# Swapping side chains on a minibinder for CcmL

The starting design was a 63-residue minibinder modelled against CcmL, a bacterial carbon dioxide concentrating mechanism protein. All structures and outcomes came from comparing computed complexes, not from measurement.

Target: MILAKVVGHVVATQKCQELSGSNLLMVTKLGDDLEPLKNKTYVAVDSVGAGINDIVLAEAYFALNKDNYKAMSVVAIVEKVYTKE

Starting design: MSKRKRILTVVLSRKSLRKVIKSLKKFPKSKEYRKSIKRIIKLLKLVEKKKKEKNPTVPIWID

The two are predicted to dock like this:
């Protein structure tokens, strides 16, 4: 499970029926100080309606990651993050 | 492998969690989902304890 920021949308012209009701997002993993780790950007299936700049929790579905299929799923929208200094 | 975990305290959108539960039921039950589903269920149990909060504040384990 990672903490990530939504940085964009992915438009697929054709999908299987299981994904047709969901948007595809680009999400970038946030590091320890909540900075975006640009080299850690993933495609995530969004069924919750997250927007650009939202902070989300994302989890890997191994069936979606098999054989060069590297996708995640949005688990929740994060309204606030408490950090310890 | 060494496991790097952080615990963060976050406020979660309750509406988003309900939608995710419906989405998870669409995917086939497989061993690949087992660990991810367990983590999500553990989070949902923490959220369930906070029924009076619109957007619950919970600890999460992140990589």
């Amino acid at each position: 499970m990672i903490l990530a920021k939504v940085v964009g949308h992915v438009v697929a012209t054709q999908k299987c029926q299981e994904l047709s009701g969901s948007n595809l997002l680009m999400v970038t993993k946030l590091g320890d100080d909540l900075e975006p780790l640009k080299n850690k950007t993933y495609v995530a299936v969004d069924s919750v309606g997250a927007g650009i700049n939202d902070i989300v929790l994302a989890e890997a579905y191994f069936a979606l990651n098999k054989d060069n299929y590297k996708a995640m799923s949005v688990v929740a929208i994060v309204e606030k993050v408490y950090t310890k200094e | 492998m060494s496991k790097r975990k952080r615990i963060l305290t976050v406020v979660l959108s309750r509406k988003s969690l309900r939608k995710v539960i419906k989405s998870l039921k669409k995917f086939p039950k497989s061993k690949e989902y087992r660990k991810s589903i367990k983590r999500i269920i553990k989070l949902l149990k923490l959220v369930e304890k906070k029924k009076k909060e619109k957007n619950p504040t919970v600890p999460i384990w992140i990589d």

The binder's first strand and the following loop paired with the target's backbone between Ile77 and Tyr82. Two helices covered target Val48 and Val75, while the second strand reached target Leu57. Each mutant was made from the best design so far, called the template.

## 1. K19Y, S30N, W61Q

Binder Lys19 rested on target Val48, while Ser30 and Trp61 grazed target Ala63 and Met1. The swaps were predicted to destabilize the complex. The binder shifted, its Tyr19 making only glancing contacts and its Thr9 losing the backbone bond to target Tyr82. Altered strand pairing may explain the decline.

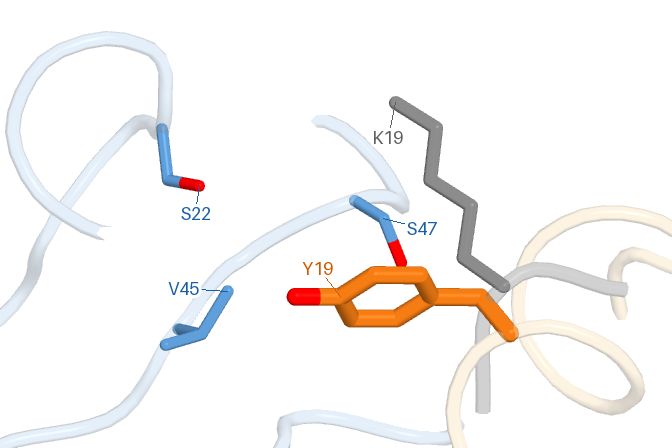
K19Y near target Ser22, Val45 and Ser47, with the old side chain gray, the new orange and target residues blue. Throughout, dashed lines are the polar contacts of just the one model drawn; the text follows the consensus of the predictions, so the two can differ.

## 2. L17M, R39Y

In the binder's helices, Leu17 touched target Ala76 and Arg39 formed a salt bridge with target Glu59. The mutant's modelled interface was likely worse than the template's. Neither contact survived, and binder Leu12 also lost its packing, so both charge pairing and hydrophobic burial probably suffered.

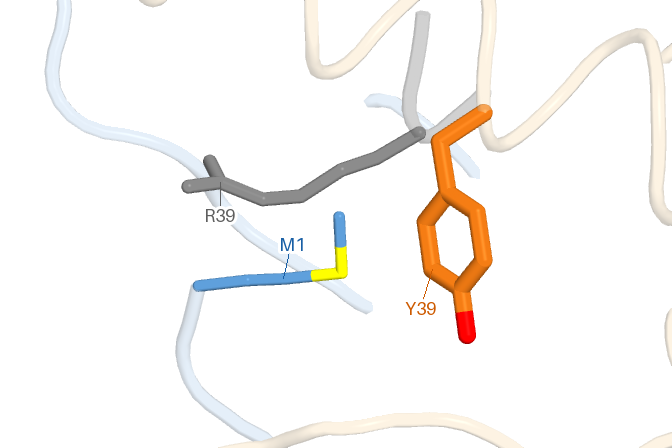
R39Y near target Met1, with the old binder laid onto the new pose.

## 3. R4K, R6H, L43D

Binder Arg4 had no steady partner, Arg6 paired with target Asp32, and Leu43 brushed target Leu57 and Val75. Predictions suggested that these swaps might make binding far weaker. The salt bridge vanished and the binder moved. Histidine is mostly uncharged, and aspartate beside a hydrophobic patch was plausibly costly too.

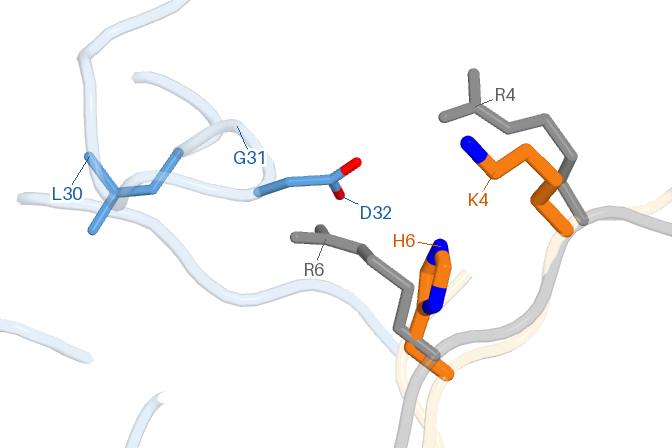
R6H and R4K beside target Leu30, Gly31 and Asp32.

## 4. L12I, D63N

Binder Leu12 lay against target Leu57 and Val78, and the terminal Asp63 shared a backbone bond with target Met1. Against the template, this mutant ranked far lower for predicted binding. Binder Ile12 touched target Ala76 and Val78, and Asn63 bonded to target Lys29. Binder Ser13 and Ser16 lost some packing, suggesting a loosened junction between strand and helix.

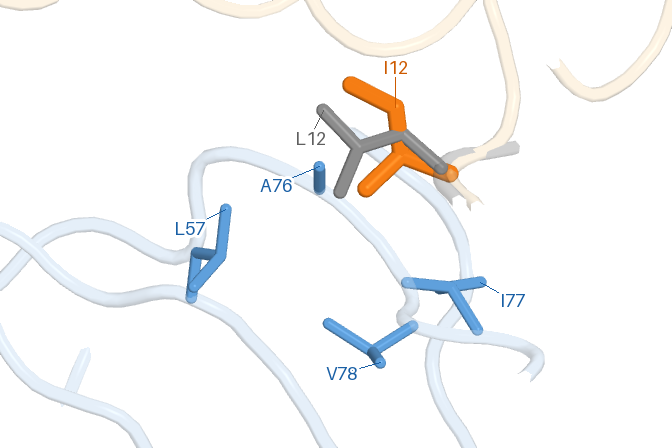
L12I among target Leu57, Ala76, Ile77 and Val78.

## 5. L8I, I40S, I60F

Binder Leu8 skimmed target Leu3, Val81 and Tyr82, Ile40 covered target Val75, and Ile60 met target Leu57. With these swaps, the modelled complex appeared far less stable. The binder could not be placed reliably, so its contacts offered no explanation.

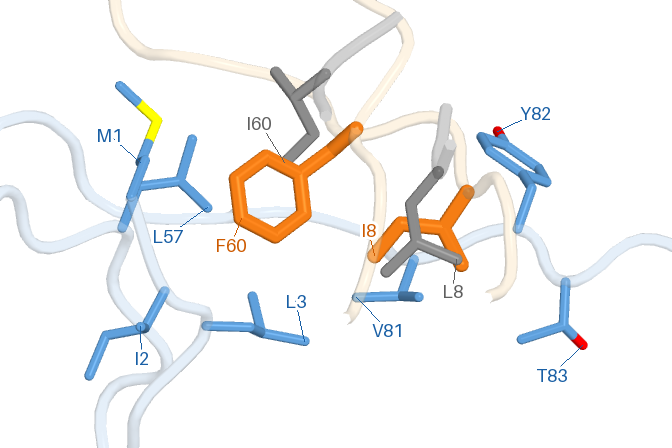
L8I and I60F near target Leu3, Leu57, Val81 and Tyr82.

## 6. V20H, D63N

Val20, in the binder's first helix, touched target Val48 and Val75, while Asp63 held the backbone of target Met1. The pair was predicted to stabilize the complex, and this mutant became the template.

Binder His20 stayed against target Val75 and added hydrogen bonds to target Tyr61 and the Val74 backbone. Binder Asn63 bonded to both target Met1 and Lys29. Histidine's ring can pack and hydrogen-bond at once, which may suit this partly polar patch. Since D63N had also appeared in mutant 4, V20H seemed the likelier contributor, though neither was tested alone.

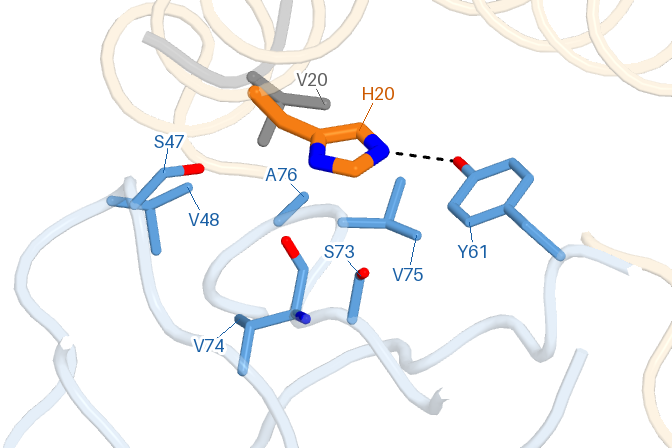
V20H beside target Ser47, Tyr61, Val74 and Val75.

## 7. S13P, Y33F

Binder Ser13 shared a backbone bond with target Ile77, and Tyr33 leaned on target Tyr61 and Leu64. The computed interface was likely far worse than the template's. No dependable pose emerged, but proline lacks an amide hydrogen and could have disrupted the strand pairing.

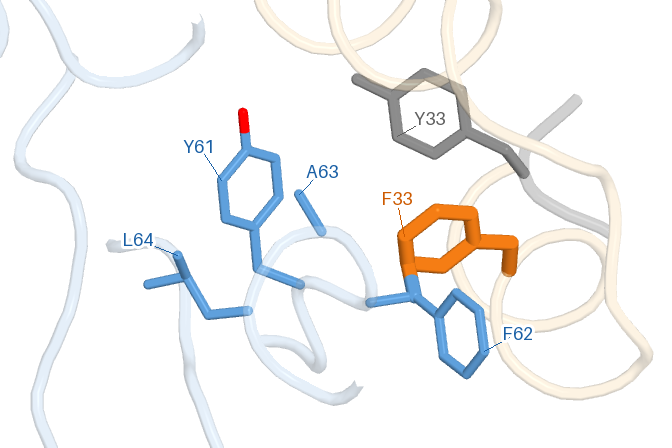
Y33F near target Tyr61, Phe62, Ala63 and Leu64.

## 8. R6M, V11Y

In the binder's first strand, Arg6 bridged to target Asp32 and Val11 paired with target Glu79 and Lys80. The swaps were expected to leave the binder far less potent. Its Met6 found hydrophobic partners, while Tyr11 paired with target Ile77 instead. The strand had apparently slipped out of register.

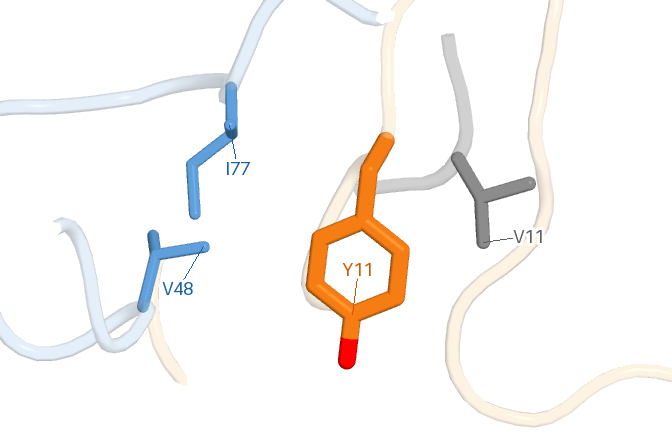
V11Y near target Val48 and Ile77, with the old binder laid onto the new pose.

## 9. I7E, H20V, I60V

Binder Ile7 had no lasting contact, His20 bonded to target Tyr61 and Val74, and Ile60 touched target Leu57. This mutant ranked below the template for predicted binding. Binder Glu7 remained free and Val60 kept its contact, leaving the lost hydrogen bonds at position 20 as the likeliest cause.

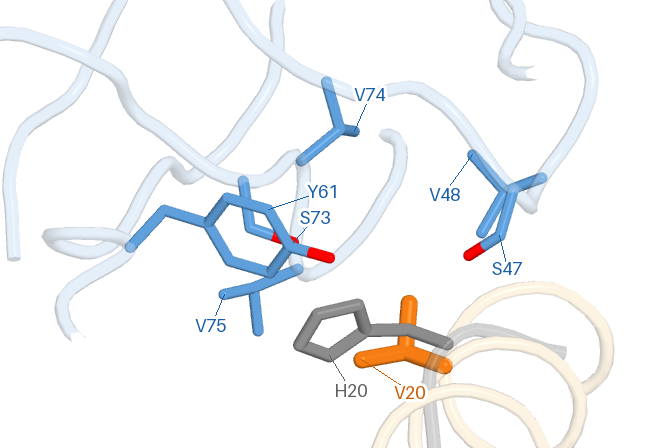
H20V beside target Val48, Tyr61, Val74 and Val75.

## 10. I7T, I62A

Binder Ile7 lacked a steady partner, whereas Ile62 sat against target Met1. Carrying both swaps, the modelled complex appeared less stable. Binder Ala62 only grazed the target, and Asn55 lost a hydrogen bond to target Tyr82. Thinner packing around the second strand may have contributed.

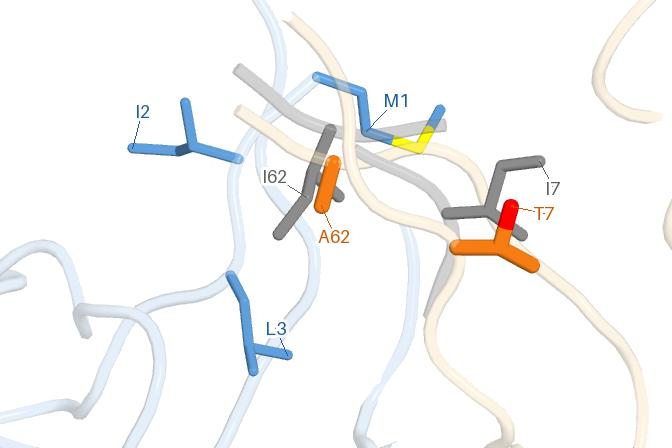
I62A and I7T with target Met1, Ile2 and Leu3.

## 11. V10I, L12I

Binder Val10 contacted target Val78 and Val81, and Leu12 contacted target Leu57 and Val78. The swaps left predicted stability about unchanged and were not kept. Binder Ile10 gained target Leu57 as Ile12 lost target Val78, perhaps an even trade. L12I, also present in mutant 4, was thus tolerable in this setting.

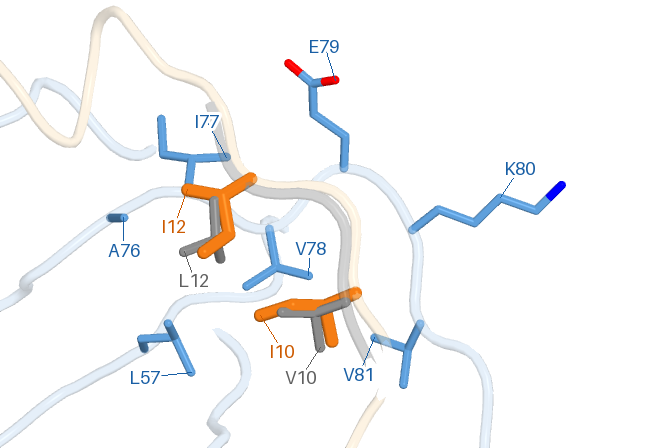
V10I and L12I against target Leu57, Val78 and Val81.

## 12. R4K, L24Q

Binder Arg4 made no steady contact, and Leu24 touched target Tyr61. The modelled interface was likely on a par with the template's, and the template stayed. Binder Gln24 merely brushed target Ser73, but binder Phe27 took up the contact with target Tyr61, possibly compensating.

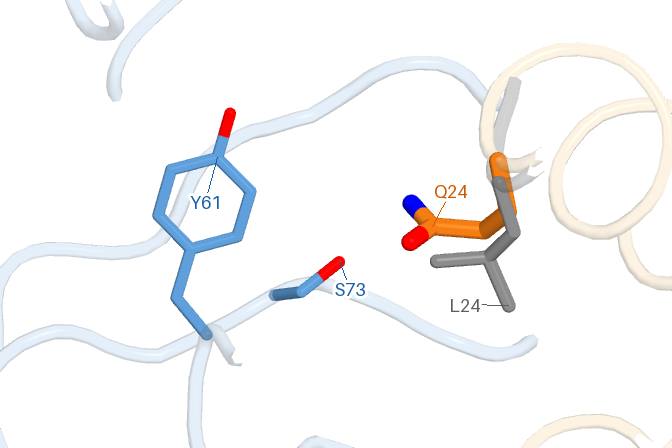
L24Q near target Tyr61 and Ser73.

## 13. L12A, L24F

Binder Leu12 covered target Leu57 and Val78, while Leu24 met target Tyr61. Modelling suggested that the swaps might render the binder far less potent. Its Ala12 scarcely reached the target, its Phe24 found no partner, and the pose changed. Alanine was probably too small to anchor the strand.

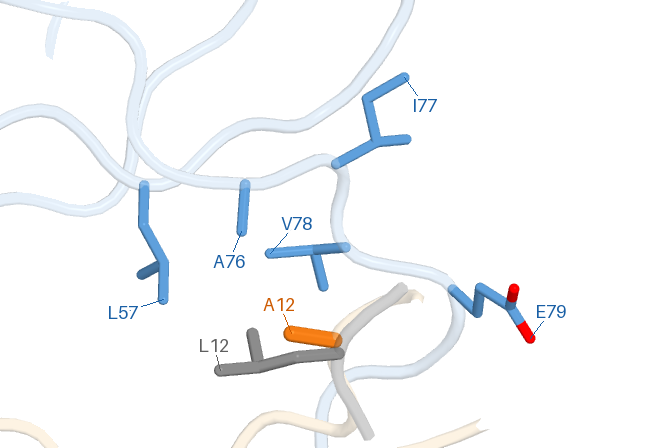
L12A facing target Leu57, Ala76 and Val78.

## 14. Y33W, N55H, I62L

Binder Tyr33 touched target Tyr61 and Leu64, Asn55 bonded to target Tyr82, and Ile62 met target Met1. The mutant ranked about level with the template for predicted binding and was set aside. Binder Trp33 and His55 disengaged, while Leu62 settled on target Ile2 and Leu3. The lost contacts seemed dispensable or replaceable.

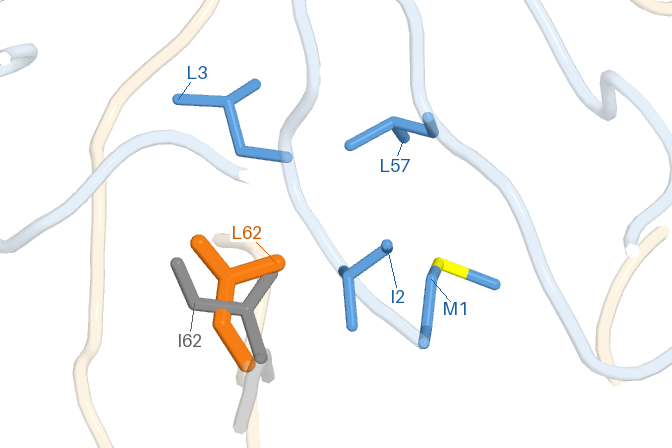
I62L beside target Met1, Ile2, Leu3 and Leu57.

## 15. R6K, S16I

Binder Arg6 paired with target Asp32, and Ser16 nestled against target Val48, Ala76 and Ile77, bonding to the last one's backbone. With these swaps, the computed complex appeared far less stable. Binder Lys6 made no salt bridge, Ile16 kept only target Val48, and strand bonds broke as the pose shifted. A bulkier side chain without a hydroxyl probably fitted poorly at position 16.

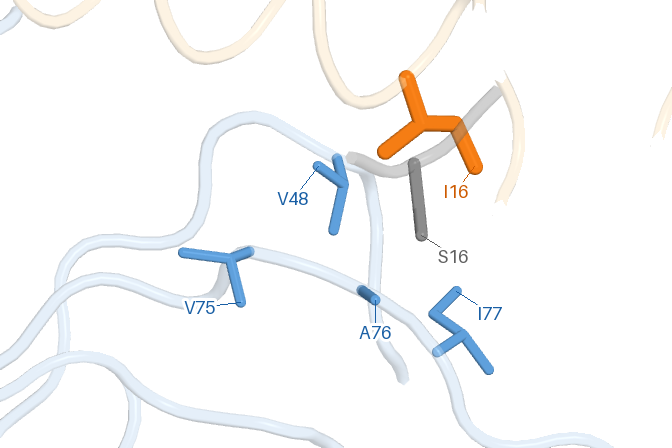
S16I among target Val48, Val75, Ala76 and Ile77.

## 16. S13R, S36A, I62V

Binder Ser13 lay against target Ile77 and Glu79, Ser36 grazed target Tyr61, and Ile62 touched target Met1. The predicted outcome was a more stable complex, and all three swaps entered the template.

Binder Arg13 preserved the backbone bond to target Ile77 and added a salt bridge to target Glu79. Binder Ala36 met target Glu59, while Val62 made only light contact. The new charge pair plausibly reinforced the strand pairing, although its effect was not isolated.

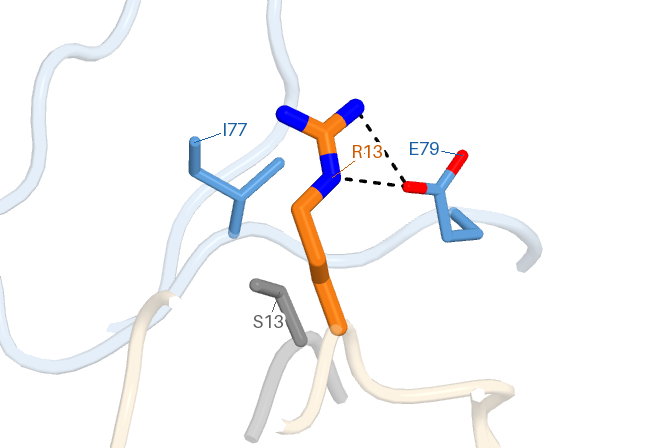
S13R beside target Ile77 and Glu79.

## 17. R13K, H20A, Y33F

Binder Arg13 bridged to target Glu79, His20 now bonded to target Ser47 and Val74, and Tyr33 spanned target Glu59 to Tyr61 and Ser73. The predicted interface was likely worse than the template's. Binder Lys13 lost the bridge, Ala20 lost the hydrogen bonds, and Phe33 retained only target Tyr61. Any of these losses could have mattered.

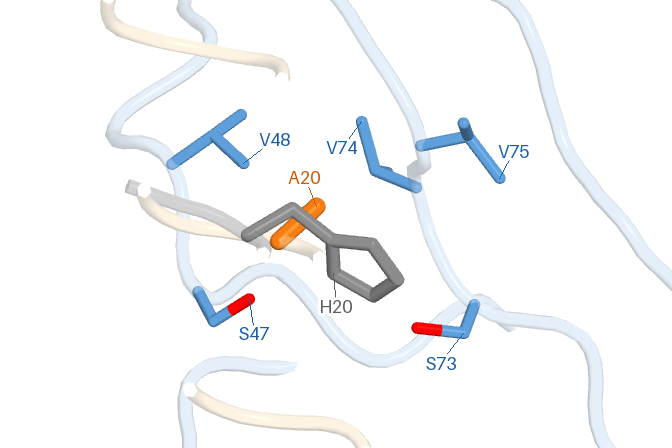
H20A near target Ser47, Val74 and Val75.

## What CcmL wants from a binder

Mutant 16 was the best design overall, carrying S13R, V20H, S36A, I62V and D63N, and it ranked above the start for predicted binding.

Final design: MSKRKRILTVVLRRKSLRKHIKSLKKFPKSKEYRKAIKRIIKLLKLVEKKKKEKNPTVPIWVN

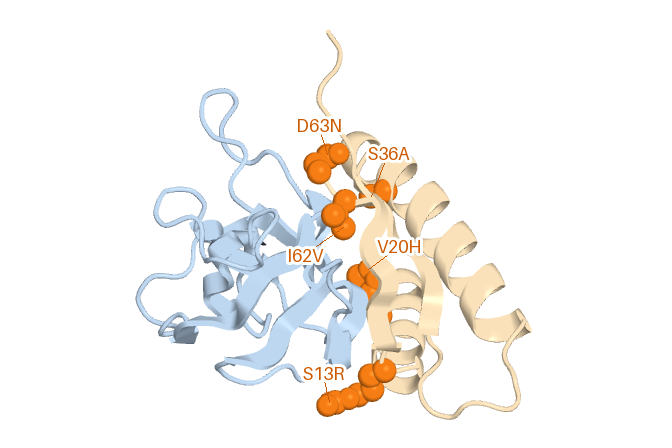
The final complex, with the target pale blue, the binder pale orange and side chains changed from the start as orange spheres.

The predictions favored a binder whose positions 9, 11 and 13 paired in register with the target's backbone from Ile77 to Tyr82. Between them, binder positions 10 and 12 suited branched hydrophobic side chains covering target Leu57, Val78 and Val81. The best design surrounded this core with a small hydrogen-bonding serine at 16, histidine at 20, and isoleucines at 40 and 60. Its arginines at 6, 13 and 39 faced target Asp32, Glu79 and Glu59, respectively.

Because swaps came in groups, these individual preferences remained inferences. Binder positions 4, 24, 33, 55 and 62 tolerated some change. The predictions disfavored mutants that removed those three arginines or His20, put proline at 13, shrank 12 to alanine, added bulk at 11 or 16, or placed polar side chains at 40 or 43.